# Substitutions in a minibinder against 8-oxo-dGTP diphosphatase

The target is 8-oxo-dGTP diphosphatase: MQDPEKAHYVVATGIIVKDGKFLIAKRSEKEKRWPGRWTVPGGKLEKKDYVNRKTDTPGGQWYNVFEDLLRREVMEEVGIEIKNIKYLTSLSFLREDGIPTIVISLFADYDSGEITLNDELTEYCWVSLDEARDYDLIDGIYEELEMLDKHLKGEHIGEWKSGTKVKS

The starting binder is: SRPEEELRAAIAAMIALLRSKSAGDPDAQENLDNAQKALDKYDYDVVMNLLFMVAHKQAEDVRAKFRALFRQFRKVSSAGLLSKPQ

Backbone model:
Amino acid sequence: MQDPEKAHYVVATGIIVKDGKFLIAKRSEKEKRWPGRWTVPGGKLEKKDYVNRKTDTPGGQWYNVFEDLLRREVMEEVGIEIKNIKYLTSLSFLREDGIPTIVISLFADYDSGEITLNDELTEYCWVSLDEARDYDLIDGIYEELEMLDKHLKGEHIGEWKSGTKVKS
Amino acid sequence: SRPEEELRAAIAAMIALLRSKSAGDPDAQENLDNAQKALDKYDYDVVMNLLFMVAHKQAEDVRAKFRALFRQFRKVSSAGLLSKPQ
Repeated sequence: MQDPEKAHYVVATGIIVKDGKFLIAKRSEKEKRWPGRWTVPGGKLEKKDYVNRKTDTPGGQWYNVFEDLLRREVMEEVGIEIKNIKYLTSLSFLREDGIPTIVISLFADYDSGEITLNDELTEYCWVSLDEARDYDLIDGIYEELEMLDKHLKGEHIGEWKSGTKVKS
Repeated sequence: SRPEEELRAAIAAMIALLRSKSAGDPDAQENLDNAQKALDKYDYDVVMNLLFMVAHKQAEDVRAKFRALFRQFRKVSSAGLLSKPQ
């Protein structure tokens, strides 16, 4: 068994930017976790995602693993291509079974294609930061959009900060 | 099944196209060799991952063809019509 203090599930998510707006999508009501809530594309890293391609180094290493994961998950979930993938922030959480998950939050530019949702998602929208306030986003995502919005306006990304006081 | 046979033919055509478009890239050629091996084992998730690794670096006309292939794969897969990996 893997050591639960050391082994993590690994997830990448991505905020996709097009014309200054961010892609968000609504999870199917049939999803076990966060049914009907709004999210950004992403998925879990599996060994099979990289072991079957040529290593990038003679020493047996694969590079750009999160970028490749995000490209694949975006294609699978929303049917588009992205470019200029960059690191935004990271977080962790404990699953109900106690297994820790590391999430690498990335951002990217829209490149091409038309949105075509898979069965996991039922709606999508391109939103400004202000428009995003009207959506039931999974906790923490709004603040990630805020970080990215500041970056797009020329500010340094910095670190994730809670922007939250009680909303009413 | 006929949809699986059609998908396999479309995959073979995409492999050939990508070999042509990436002829000066030995890493891409190796990934395409591995995609063919995965295809022979009916491991479609590996096939699509390896093809996308090569295709996303190509010009838009090739990328658009890959997106069409991926949509075909998703349709056939969601219908339960694909053989399981060996």

All structures and binding outcomes here are computed, and none has been tested by experiment.

## Trial 1: Phe70Tyr

Phe70Tyr, in helix 4 of the binder, is predicted to boost binding. Phenylalanine lies against the target's Met75 and Glu76, and tyrosine keeps that packing while adding a hydrogen bond to Glu76. The gain probably comes from the hydroxyl, which gives an acidic neighbor a partner at no cost to the ring's contacts. This variant becomes the parent sequence.

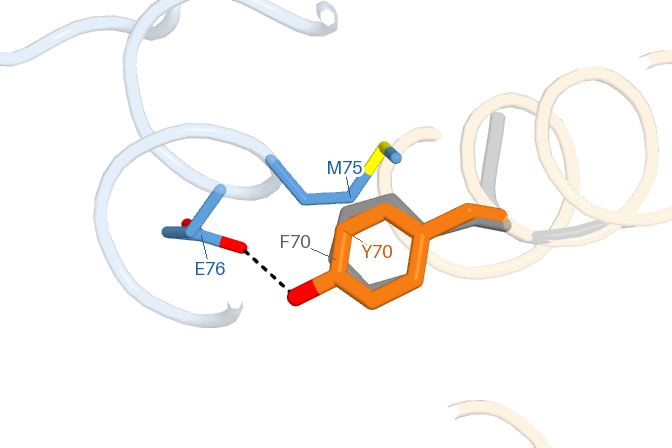
Phe70Tyr, with the old side chain in gray, the new one in orange, and target Met75 and Glu76 in blue. These views use one predicted model apiece and draw its polar contacts as dashes; the text counts only contacts that most of the models share.

## Trial 2: Met53Gln

Met53Gln, in helix 3, leaves computed binding about the same. Methionine rests on target Arg53 and Asp68, while glutamine stays against Arg53 and hydrogen-bonds to Asp68. Binder Asn49 loses a hydrogen bond to target Arg72, so one polar contact may simply offset another. The substitution is not kept.

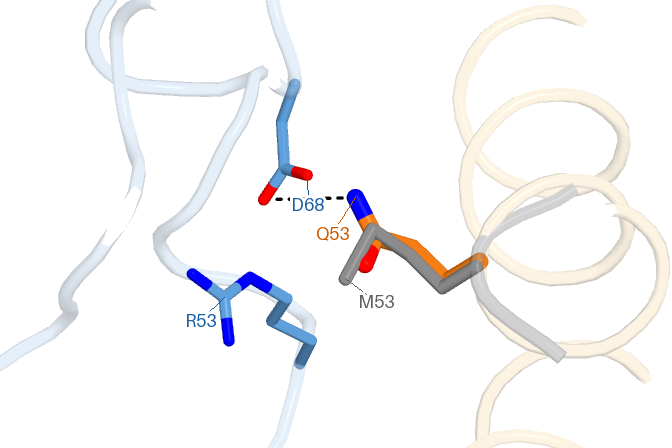
Met53Gln beside target Arg53 and Asp68.

## Trial 3: Asp45Val

Predicted affinity holds steady with Asp45Val in helix 3. Aspartate forms a salt bridge with target Lys48, whereas valine makes no lasting contact. Binder Asn49 also loses its hydrogen bonds to the target's Asp49 backbone and Arg72. The contacts do not explain why these losses cost so little. The parent sequence stands.

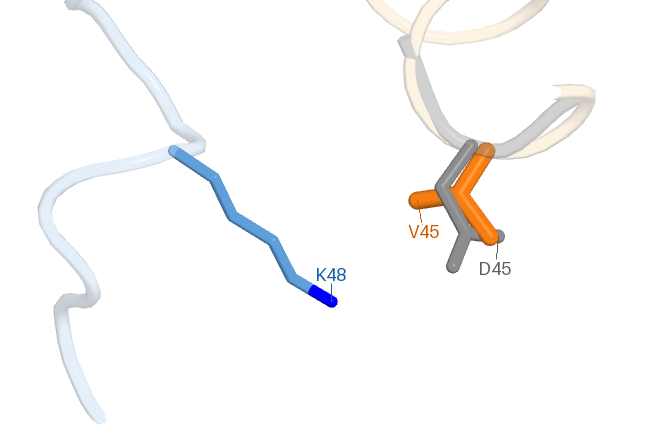
Asp45Val near target Lys48.

## Trial 4: Arg63Asn

With Arg63Asn in helix 4, computed binding goes down sharply. Arginine lies along target Glu81 and forms salt bridges with it and with target Asp111. The short, neutral asparagine only grazes Glu81, and binder Asn49 loses its hold on target Asp49 and Arg72. This acidic patch appears to need a positive charge that can reach it, and Arg63 stays.

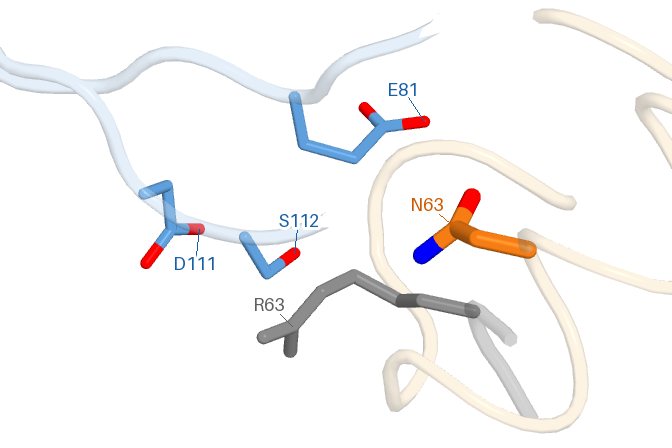
Arg63Asn with target Glu81, Asp111 and Ser112.

## Trial 5: Leu50Tyr

Leu50Tyr, in helix 3, underperforms in silico. Leucine's packing against target Arg53 gives way to a hydrogen bond from tyrosine to the backbone of target Asn52. Nearby, binder Asp45, Val46 and Asn49 lose their contacts with target Lys48, Asn52 and Asp49, respectively. The larger ring may unsettle this stretch of helix by more than the new bond repays. Leu50 is retained.

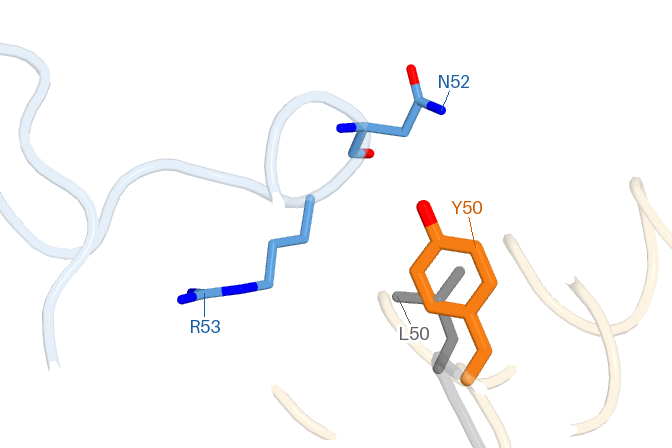
Leu50Tyr next to target Asn52 and Arg53.

## Trial 6: Phe52Leu

Predicted affinity is much higher with Phe52Leu in helix 3. Both side chains sit against target Arg71, Arg72 and Met75. Elsewhere, binder His56 gains a hydrogen bond to target Arg71, and binder Asn49 loses its bond to target Arg72. The smaller leucine may let the helix settle better among these long side chains, though the contacts do not fully explain so large a change. Leu52 joins Tyr70 in the parent sequence.

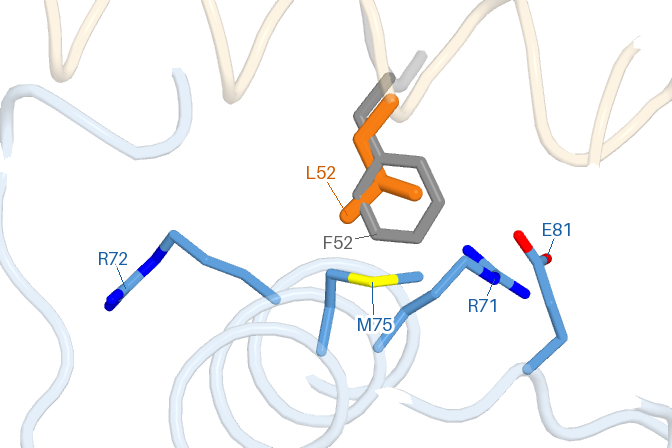
Phe52Leu with target Arg71, Arg72, Met75 and Glu81.

## Trial 7: Asn34Thr

Asn34Thr, in helix 2, makes little difference to computed binding. Asparagine hydrogen-bonds to the backbone of target Asn52, while threonine only leans on that residue, and binder Leu50 loses touch with it. The hydrogen bond seems dispensable, but the substitution is not carried forward.

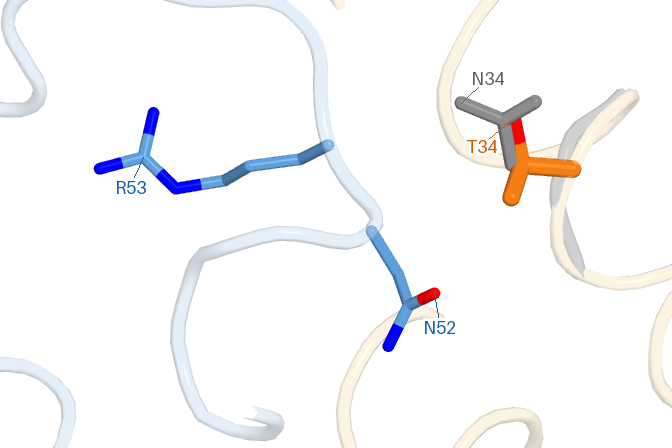
Asn34Thr beside target Asn52 and Arg53.

## Trial 8: Met53Leu

Met53Leu roughly matches the parent sequence in silico. Leucine preserves the helix 3 contact with target Arg53 and gives up the one with target Asp68, which suggests that packing against Asp68 contributes little. Met53 remains.

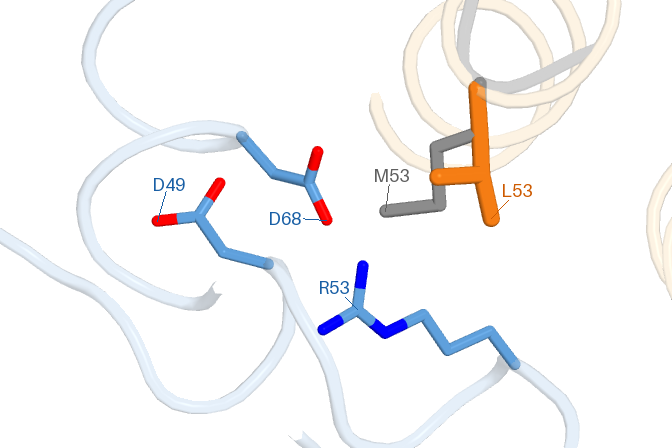
Met53Leu with target Asp49, Arg53 and Asp68.

## Trial 9: Asn49Asp

Asn49Asp, in helix 3, is predicted to weaken binding. The new aspartate still rests on target Arg72 and adds a salt bridge to it. However, the hydrogen bond to the backbone of target Asp49 disappears, as does the salt bridge between binder Asp45 and target Lys48.

Aspartate lacks asparagine's amide donor and brings negative charge toward an acidic target residue. The charge may be the greater problem, since Asp45Val sheds these same contacts without a predicted penalty. The binder keeps Asn49.

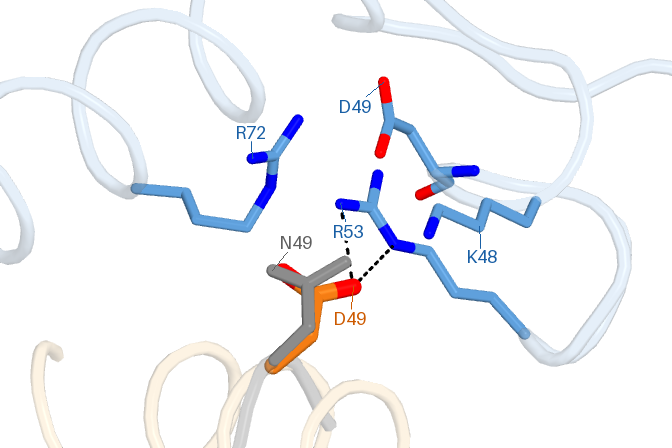
Binder Asn49Asp among target Lys48, Asp49, Arg53 and Arg72.

## Trial 10: His56Tyr

Computed binding hardly moves with His56Tyr in helix 3. Tyrosine lies against target Arg71 as histidine does, but without the hydrogen bond, and binder Met53 loses contact with target Arg53. A ring may be enough here, which also argues against crediting the His56 bond for the effect of Phe52Leu. The parent sequence is unchanged.

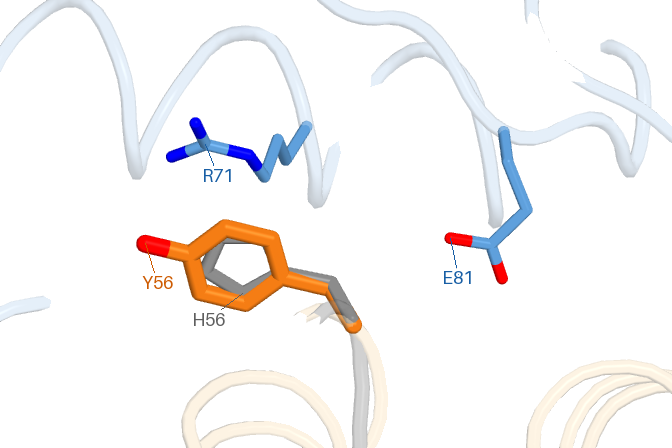
His56Tyr near target Arg71 and Glu81.

## Trial 11: Val46Tyr

For Val46Tyr, in helix 3, predicted affinity is lower. Valine touches target Asn52, and tyrosine adds a hydrogen bond to it and reaches target Lys48. Binder Glu30 gains contacts with target Arg53 and Lys54, and binder Asp43 replaces Asp45 in the salt bridge to Lys48.

Against this, binder Asn49 loses its bond to the target's Asp49 backbone, and binder Leu50 leaves target Asn52. As with Leu50Tyr, a bulky ring seems to gain contacts at its neighbors' expense. Val46 stays.

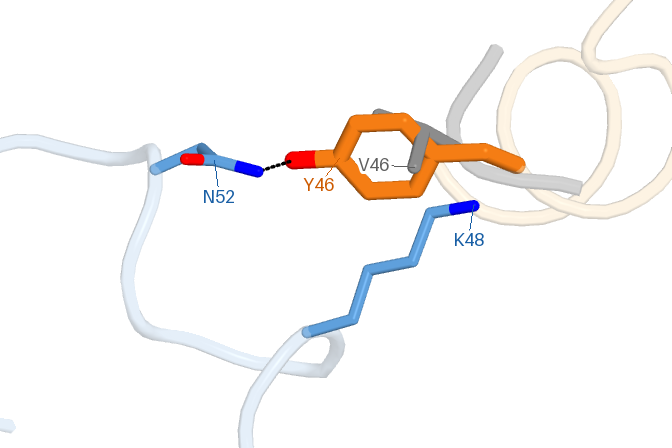
Val46Tyr with target Lys48 and Asn52.

## Trial 12: Ser77Arg

Ser77Arg, in helix 4, outperforms the parent sequence in silico. Serine has no stable partner on the target, while arginine reaches target Glu76 and forms a salt bridge. Along the same helix, binder Tyr70 shows its hydrogen bond to Glu76 anew, binder Arg71 meets target Thr116, and binder Ser78 hydrogen-bonds to target Asp119. The long, positive side chain plausibly draws this end of the helix onto the target. Arg77 enters the parent sequence.

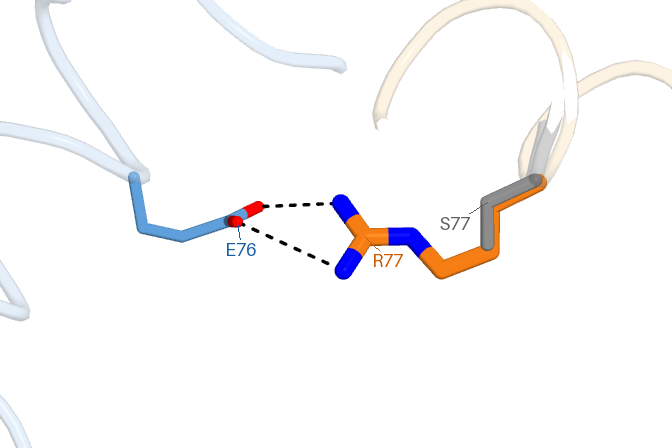
Ser77Arg beside target Glu76.

## Trial 13: Asn34Thr

With Arg77 present, Asn34Thr again leaves predicted affinity level. As before, the backbone hydrogen bond to target Asn52 becomes a packing contact, and binder Leu50 parts from that residue. Asn34 is retained.

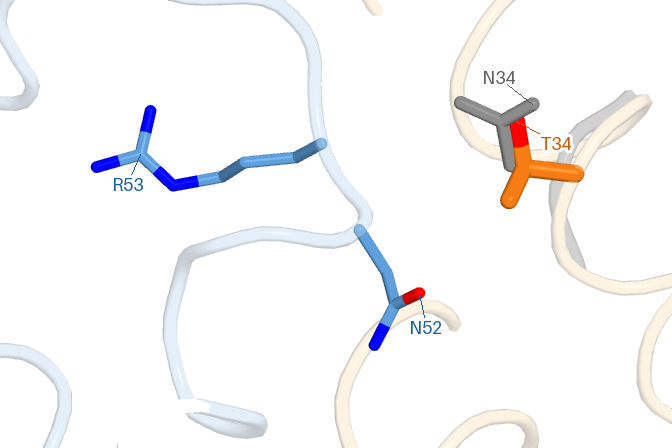
Asn34Thr with target Asn52 and Arg53.

## Trial 14: Arg63Lys

Arg63Lys has no clear effect on computed binding. From helix 4, lysine still lies against target Glu81 and pairs with target Asp111, though the salt bridge to Glu81 is gone. Set beside Arg63Asn, this suggests that length and positive charge matter more than arginine's particular head group. The parent sequence keeps Arg63.

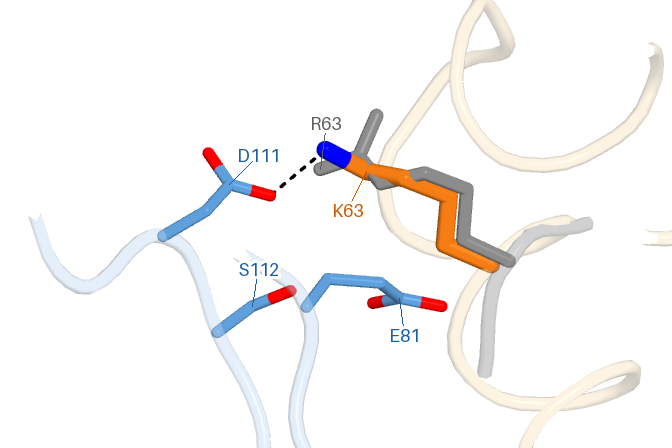
Arg63Lys near target Glu81, Asp111 and Ser112.

## Trial 15: Met53His

Met53His is predicted neither to boost nor to diminish binding. Histidine touches target Arg53 but not Asp68. In helix 2, binder Asp27 and Glu30 gain contacts with target Lys54, and binder Asn31 with target Arg53, to no evident benefit. Every side chain tried at binder position 53 meets target Arg53, which may be all the site requires. The substitution is set aside.

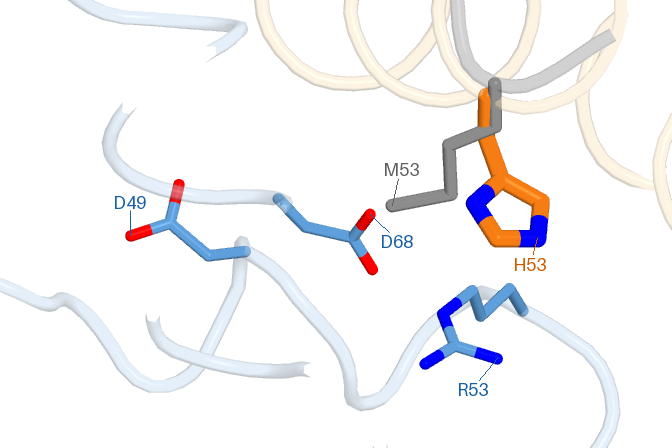
Met53His with target Asp49, Arg53 and Asp68.

## Trial 16: Gln58Asn

Gln58Asn, in the loop between helices 3 and 4, performs on a par with the parent sequence in silico. Neither amide makes a persistent contact with the target, so shortening the side chain probably has little to disturb. Gln58 remains.

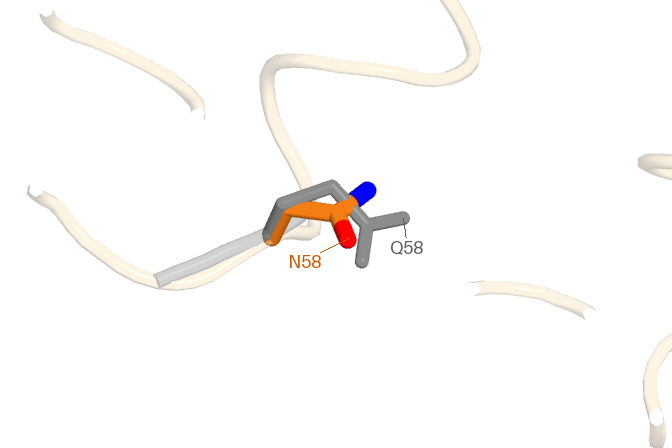
Gln58Asn, with no target residue near enough to be drawn.

## Trial 17: Glu30Pro

Predicted affinity is essentially unchanged by Glu30Pro in helix 2. Proline rests on target Lys54, as glutamate does. Binder Asn31 gains packing with target Arg53 and a hydrogen bond to the Lys54 backbone, while binder Asp27 comes close to the similarly charged target Asp56. These effects may cancel, and Glu30 is kept.

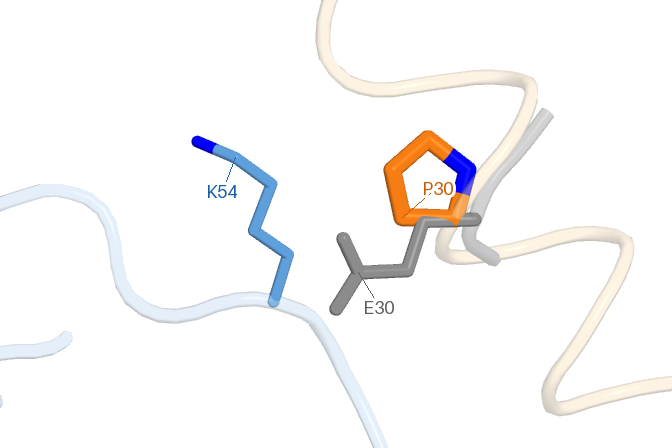
Glu30Pro next to target Lys54.

## The final design

The best design carries Phe52Leu, Phe70Tyr and Ser77Arg. Its computed binding is far stronger than that of the starting binder, and its interface is predicted with confidence.

Its sequence is: SRPEEELRAAIAAMIALLRSKSAGDPDAQENLDNAQKALDKYDYDVVMNLLLMVAHKQAEDVRAKFRALYRQFRKVRSAGLLSKPQ

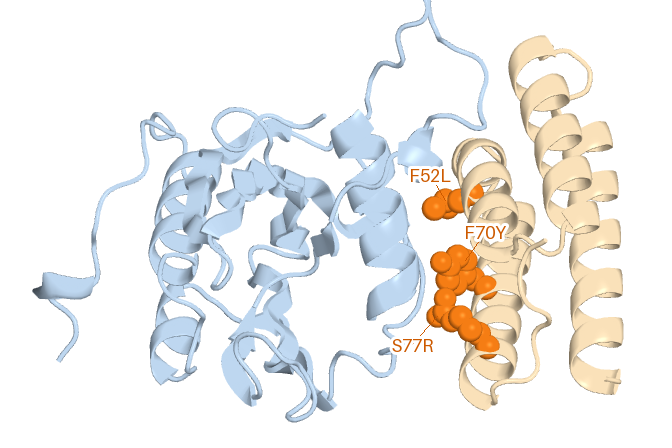
The whole final complex, with the target in pale blue, the binder in pale orange, and the side chains that differ from the start as orange spheres.

## What this target wants from a binder

On helix 4, the predictions favor long, positive side chains facing the target's acidic residues: arginine or lysine at position 63 for Glu81 and Asp111, and arginine at 77 for Glu76. They prefer tyrosine to phenylalanine at 70, where it adds a hydrogen bond to the packing. Binder Arg67 and Arg74 also engage the target in the model, but neither is varied.

On helix 3, the predictions favor moderate size. Leucine suits position 52 much better than phenylalanine against target Arg71, Arg72 and Met75. Valine at 46, leucine at 50 and a neutral asparagine at 49 are also preferred. Binder positions 30, 34, 45, 53, 56 and 58 tolerate the substitutions tried.

The choices to avoid, by these predictions, are a short, neutral side chain at 63, aspartate at 49, and tyrosine at 46 or 50. The aspartate and the tyrosines each add a polar contact yet lower computed binding, so a new contact is best judged together with what its neighbors lose.